The target is a DUF4242 domain-containing protein from an unclassified Variovorax.

Target sequence: MPRYLVERTFPEGLEIPVTDVGARACGMVIANNAKRGVTWVHSYVSKDHRKSFCVYDSPNPEAIRETAGDNSLPVDTITEVTVLDPYFYRA

Starting binder sequence: DNILRRLRRIFKRIYKLLSPKRRRVLNRTAKRILRIRSSRALTQFLIILSALYNALKGGSSFFSSDDEFERFFEELVDEGEREVRASQ

Structure prediction before any mutation:
Amino acid sequence: MPRYLVERTFPEGLEIPVTDVGARACGMVIANNAKRGVTWVHSYVSKDHRKSFCVYDSPNPEAIRETAGDNSLPVDTITEVTVLDPYFYRA
Amino acid sequence: DNILRRLRRIFKRIYKLLSPKRRRVLNRTAKRILRIRSSRALTQFLIILSALYNALKGGSSFFSSDDEFERFFEELVDEGEREVRASQ
């Protein structure tokens, strides 16, 4: 399954608190993504909450754009990526 | 401008999928969110309604009761209100 890095910009900031509300909101987003074969891996969010870097496994970038539309999430760029991890290089 | 137009559109769509009690919750929530006058709160509301609409359209249920639905949206608004007060 290809892996993608998706960059998003939130001019006013967006915070998803680690609360029951945040968990349920994420659950709905995750379920919508899964219907299109898009699996959320994790995300990085800038300290000011204005930029996100979301990692997905997805069959193609079109599925990612479609799920973004479903969830009303912005998309700046979608870049196909691979993982480099120090563990991979241990002898 | 653009966010309010998108909110009206998604609100209209999701409204058809809700019970009368859940419609009343959503109406109350919208009035309170608009009263906050925060672009961040509006963006958050849009994302949540969009996600909810697409989950409901696909036959999924994320709320086992009307009370659970109501508590979710009440806490969402409360968080938005607290955030604005903390930023003043």

All structures and effects reported here come from computation, not measurement.

## Mutant 1

The binder received glutamine in place of Arg6, which grazed target Ser72, and isoleucine in place of Phe62, which lay against target Gly27, Met28 and Ala31. Predicted binding was weaker than for the starting design, which remained the incumbent. Gln6 still grazed Ser72. Ile62 kept a backbone hydrogen bond to target Arg24 but lost Gly27 and Ala31, suggesting that it covered this helix less well than a ring.

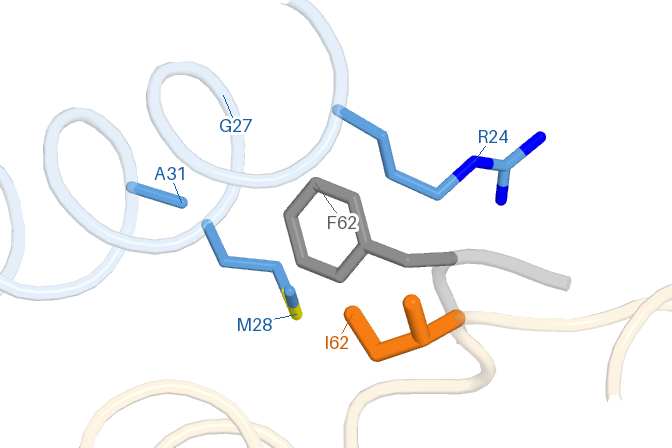
Isoleucine (new, orange) in place of Phe62 (old, gray), with target Arg24, Gly27, Met28 and Ala31 in blue. These views use one predicted model apiece and draw its polar contacts as dashes; the discussion ignores those that don't recur across predictions.

## Mutant 2

Methionine went in place of binder Leu46, which rested on target Ser72, and threonine in place of Ser50, which touched target Asn71 and hydrogen-bonded to Ser72. The pair weakened predicted binding. Met46 hardly reached Ser72, and Thr50 touched both target residues without the hydrogen bond. Either loss could have been responsible.

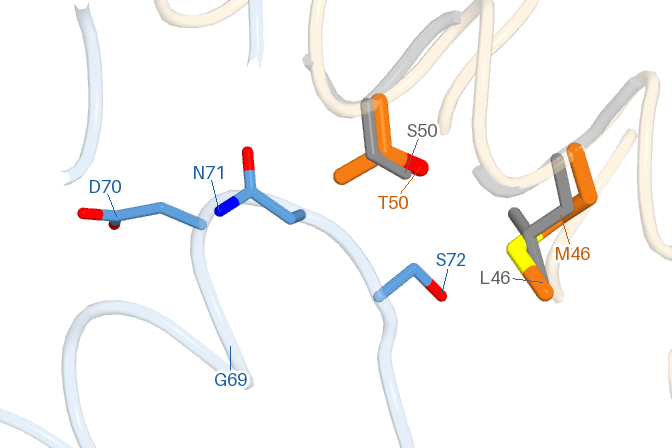
Threonine in place of Ser50 and methionine in place of Leu46, near target Asn71 and Ser72.

## Mutant 3

This binder carried glutamate in place of Ser39, a neighbor of target Glu12, and tyrosine in place of Ser50, the hydrogen-bond partner of target Ser72. Predicted binding was far weaker. Tyr50 lacked that bond, and nearby binder residues lost contacts, possibly through crowding. Glu39 also set one acid beside another.

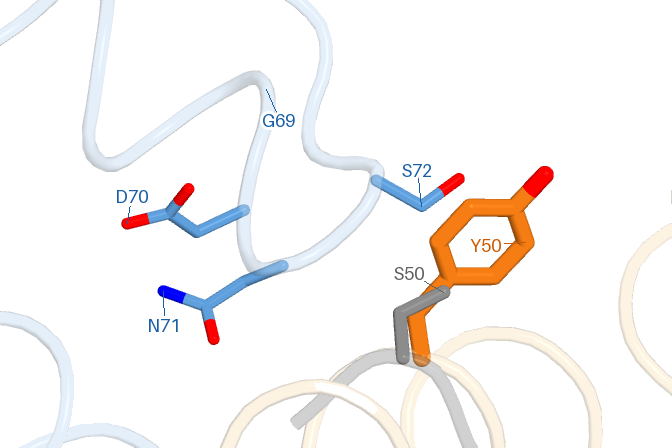
Tyrosine in place of Ser50, near target Asp70, Asn71 and Ser72.

## Mutant 4

Glutamine was tried in place of binder Ala51, which sat against target Met28, with histidine in place of Asn54, which contacted target Lys35 and Asp70. The result was much weaker predicted binding. His54 preserved the old contacts, whereas Gln51 left Met28 for target Val29 and Asn71. Binder Leu46 and Ile47 lost contact with target Ser72 and Leu73 respectively, so the longer side chain at 51 may have displaced its own helix.

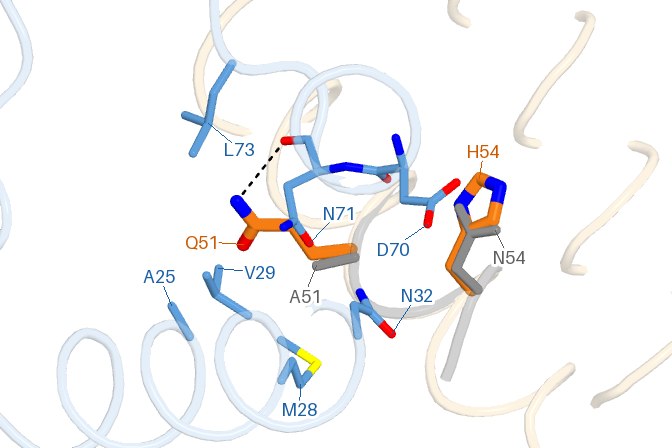
Glutamine in place of Ala51 and histidine in place of Asn54, near target Met28, Val29, Asp70 and Asn71.

## Mutant 5

The binder took lysine in place of Ser39, beside target Glu12, and methionine in place of Leu52, against target Met28. Predicted binding was stronger, and this mutant became the incumbent. Both residues kept the same partners, so the contacts did not explain the gain. A positive charge near Glu12 or a more flexible fit against Met28 might have helped.

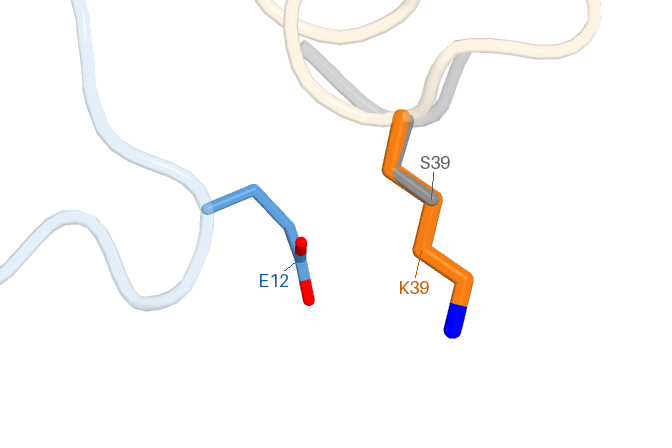
Lysine in place of Ser39, beside target Glu12.

## Mutant 6

Arginine stood in place of binder Ser50, which met target Asn71 and Ser72, and valine in place of Ala51, which met target Met28 and Asn32. Predicted binding weakened sharply. The binder could not be placed reliably, leaving no new contacts to interpret. Enlarging two adjacent small residues may have prevented a close approach.

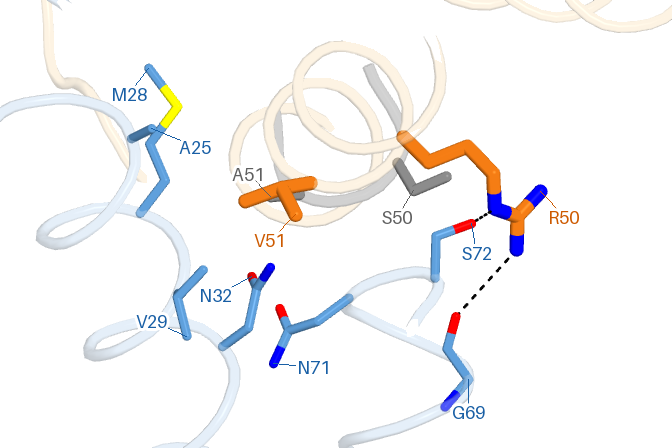
Valine in place of Ala51 and arginine in place of Ser50, near target Met28, Asn32, Asn71 and Ser72.

## Mutant 7

The binder changes were glutamine in place of Phe62, which covered target Gly27, Met28 and Ala31, and tyrosine in place of Glu68, which formed a salt bridge with target Arg24. Binding was predicted to be weaker. Gln62 lost Gly27 and Ala31, and Tyr68 found no lasting partner. Reduced nonpolar coverage and the missing charge pair were both plausible causes.

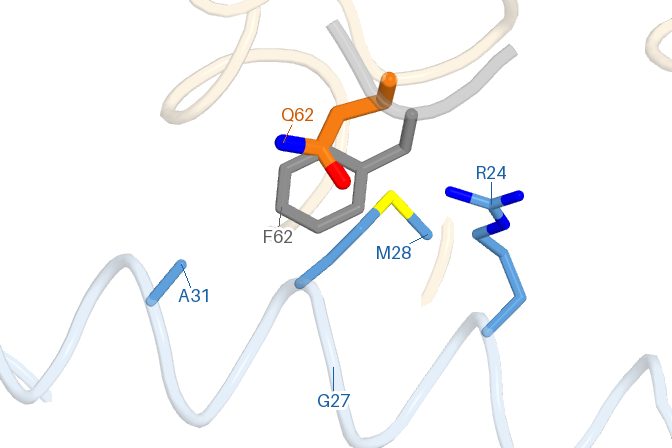
Glutamine in place of Phe62, near target Arg24, Gly27, Met28 and Ala31.

## Mutant 8

Histidine went in place of binder Arg40, which hydrogen-bonded to the backbone of target Glu12 and Gly13, and methionine in place of Glu79, which bonded to target Thr19 and touched Val21. Predicted binding was essentially unchanged, and the incumbent stayed. His40 kept the backbone bonds, while Met79 traded Thr19 for target Pro17. Gains and losses may have canceled.

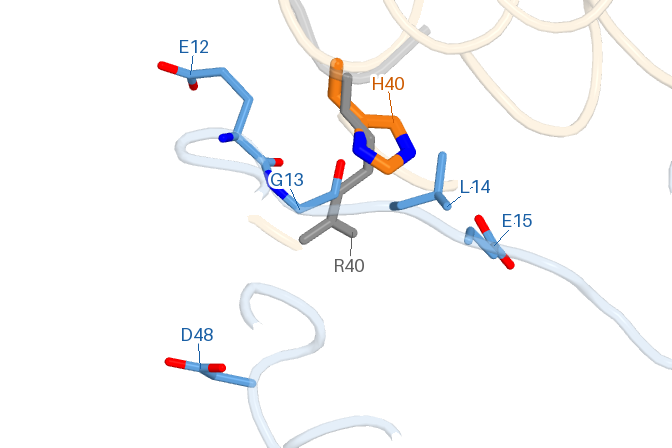
Histidine in place of Arg40, along target Glu12, Gly13, Leu14 and Glu15.

## Mutant 9

This binder had arginine in place of Glu68, the salt-bridge partner of target Arg24, and methionine in place of Phe72, which lay against target Val21 and Arg24. Much weaker predicted binding followed. Arg68 brought a positive charge up to Arg24, and Met72 retained only Val21. Repulsion probably compounded the loss of packing.

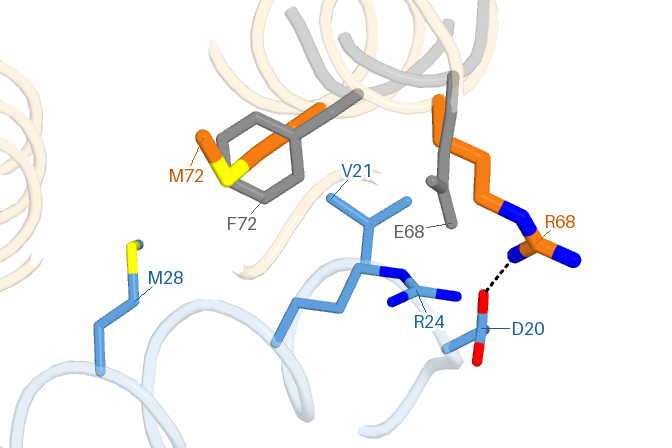
Methionine in place of Phe72 and arginine in place of Glu68, near target Val21 and Arg24.

## Mutant 10

The binder received glutamine in place of Arg40, bonded to the backbone of target Glu12 and Gly13, and tyrosine in place of Phe62, over target Gly27, Met28 and Ala31. Predicted binding came out weaker. Gln40 bonded instead to the backbone of target Leu14 and Glu15, and Tyr62 lost Ala31. The added hydroxyl may have suited this nonpolar patch poorly, though removing a positive charge beside an acidic loop could also have mattered.

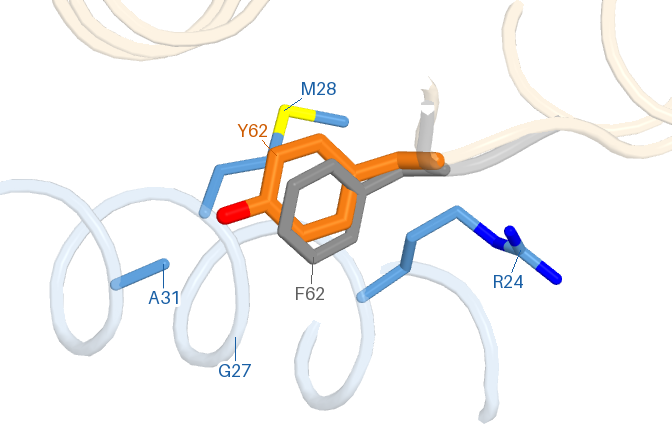
Tyrosine in place of Phe62, near target Arg24, Gly27, Met28 and Ala31.

## Mutant 11

Leucine was put in place of binder Ala55, whose backbone bonded to target Asn32, and glutamate in place of Ser60, which only brushed target Lys35. The changes strengthened predicted binding, and both joined Lys39 and Met52 in the incumbent. Leu55 nestled against target Met28 and Asn32, and Glu60 formed a salt bridge with Lys35. Either could have contributed. Binder Phe62 lost target Ala31, so that contact appeared dispensable.

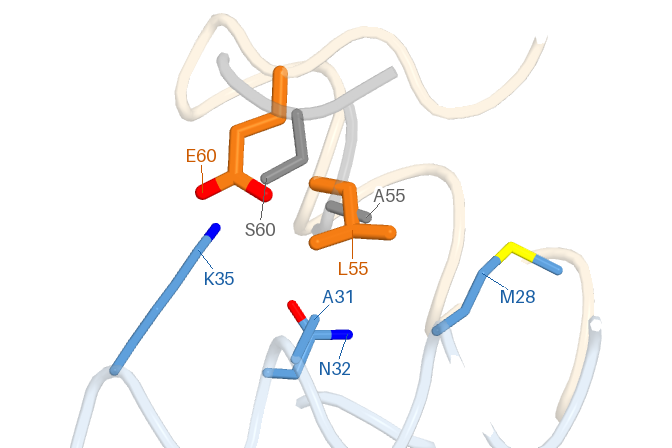
Leucine in place of Ala55 and glutamate in place of Ser60, near target Met28, Asn32 and Lys35.

## Mutant 12

The binder carried leucine in place of Lys39, next to target Glu12, and glutamate in place of Ala51, next to target Met28 and Asn32. Predicted binding was far weaker, and no dependable bound arrangement emerged. As with glutamine and valine, position 51 may have lacked room, and burying a charge there would have added a cost.

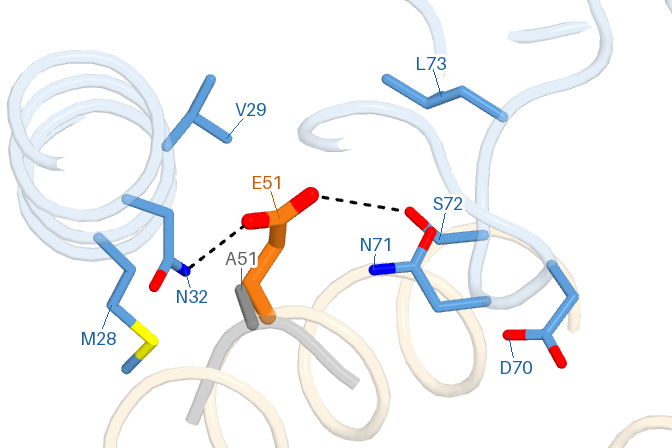
Glutamate in place of Ala51, near target Met28, Val29, Asn32 and Asn71.

## Mutant 13

Proline went in place of binder Lys39, which touched target Glu12, and glutamate in place of Ile48, which touched target Ala25. Together they greatly weakened predicted binding. Both contacts survived, but backbone hydrogen bonds to target Glu15 and Arg24 disappeared elsewhere. An acid against nonpolar Ala25 was a likely liability, and proline removed the positive charge beside Glu12.

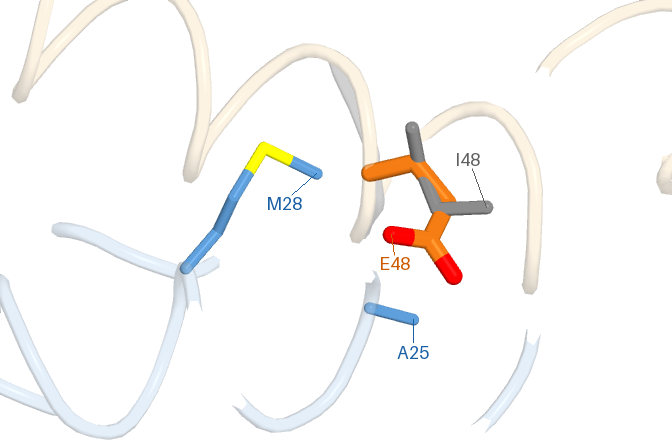
Glutamate in place of Ile48, near target Ala25 and Met28.

## Mutant 14

This binder had proline in place of Thr43, which skimmed target Phe10 and Leu14, and tyrosine in place of Glu60, which paired with target Lys35. Predicted binding was weaker. Pro43 made only glancing contacts, and Tyr60 had no consistent partner. The lost salt bridge may have mattered, as may a proline within the binder's third helix.

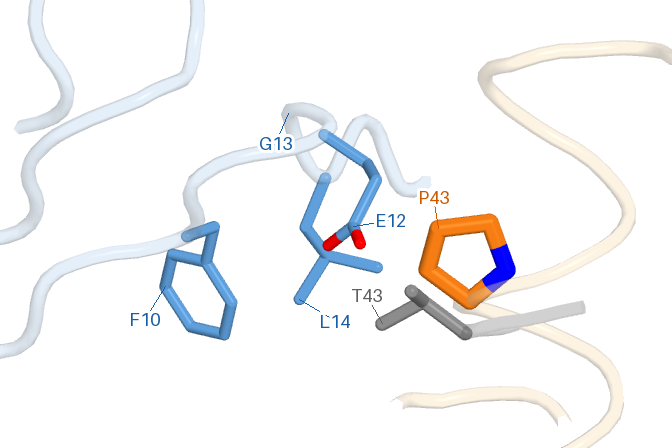
Proline in place of Thr43, near target Phe10, Glu12, Gly13 and Leu14.

## Mutant 15

Histidine was tried in place of binder Ile47, which lay against target Leu14 and Leu73, with phenylalanine in place of Leu76, against target Val21. The mutant's predicted binding was much weaker. Phe76 kept Val21, while His47 gained a hydrogen bond to the backbone of target Ser72 but lost Leu14. A polar ring was probably a poor match for the two leucines.

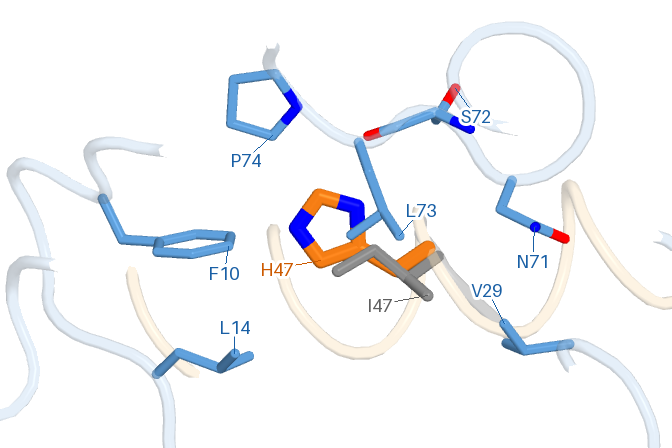
Histidine in place of Ile47, near target Leu14, Ser72 and Leu73.

## Mutant 16

The binder took phenylalanine in place of Gln44, which hydrogen-bonded to the backbone of target Glu15, and threonine in place of Ile48, which rested on target Ala25. Predicted binding grew stronger, and both changes were kept. Phe44 spread across target Leu14, Ile16, Pro17 and Ala25, while Thr48 only grazed Ala25 and Met28. The ring's nonpolar contacts probably outweighed the lost bond, with the smaller threonine perhaps making room.

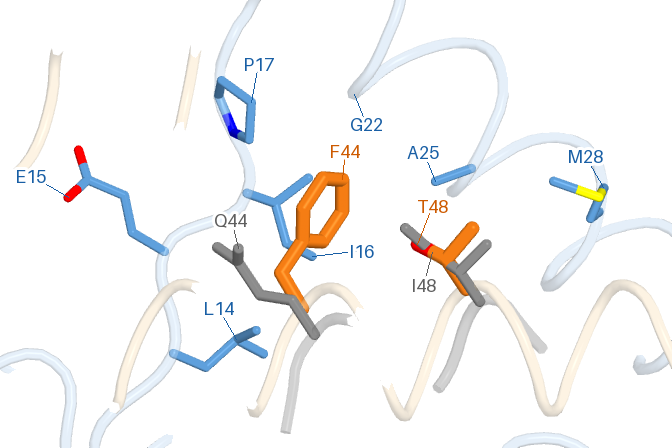
Phenylalanine in place of Gln44 and threonine in place of Ile48, near target Leu14, Ile16, Pro17 and Ala25.

## What the predictions favored

Mutant 16 was the best design, with a confidently modelled interface and far stronger predicted binding than the start. It carried Lys39, Phe44, Thr48, Met52, Leu55 and Glu60.

Final binder sequence: DNILRRLRRIFKRIYKLLSPKRRRVLNRTAKRILRIRSKRALTFFLITLSAMYNLLKGGESFFSSDDEFERFFEELVDEGEREVRASQ

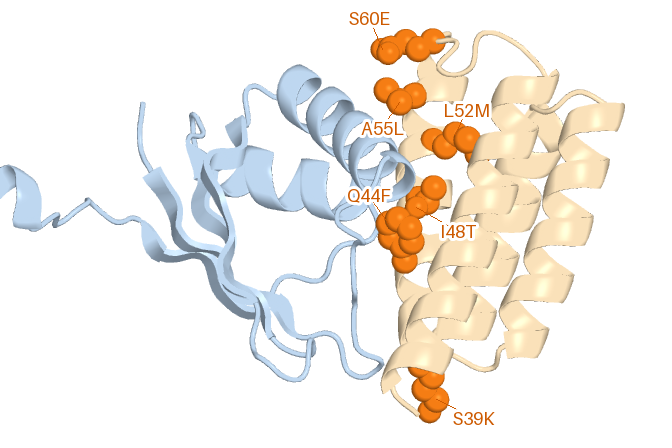
The final complex, with the target pale blue, the binder pale orange and side chains that differ from the start as orange spheres.

Every change was tested in a pair, so the preferences at single positions are inferences. The predictions favored a nonpolar center: binder Phe44 over target Leu14, Ile16, Pro17 and Ala25, and binder Ile47 against target Leu14 and Leu73. Binder Met52, Leu55, Phe62 and Phe72 surrounded target Met28, with Phe72 also covering Val21. Small residues were preferred at binder positions 50 and 51, where serine bonded to target Ser72 and alanine fitted against Met28 and Val29.

Around this center, the predictions favored complementary charges. In the final model, binder Lys39, Arg40, Glu60 and Glu68 formed salt bridges with target Glu12, Glu15, Lys35 and Arg24 respectively, although histidine at 40 had been tolerated alongside Met79.

On the binder, the predictions argued against larger side chains at 50 or 51, histidine at 47, an acid at 39 or 48, proline at 39 or 43, and isoleucine, glutamine or tyrosine at 62. They also disfavored giving up the acids at 60 and 68, especially for a positive charge facing target Arg24.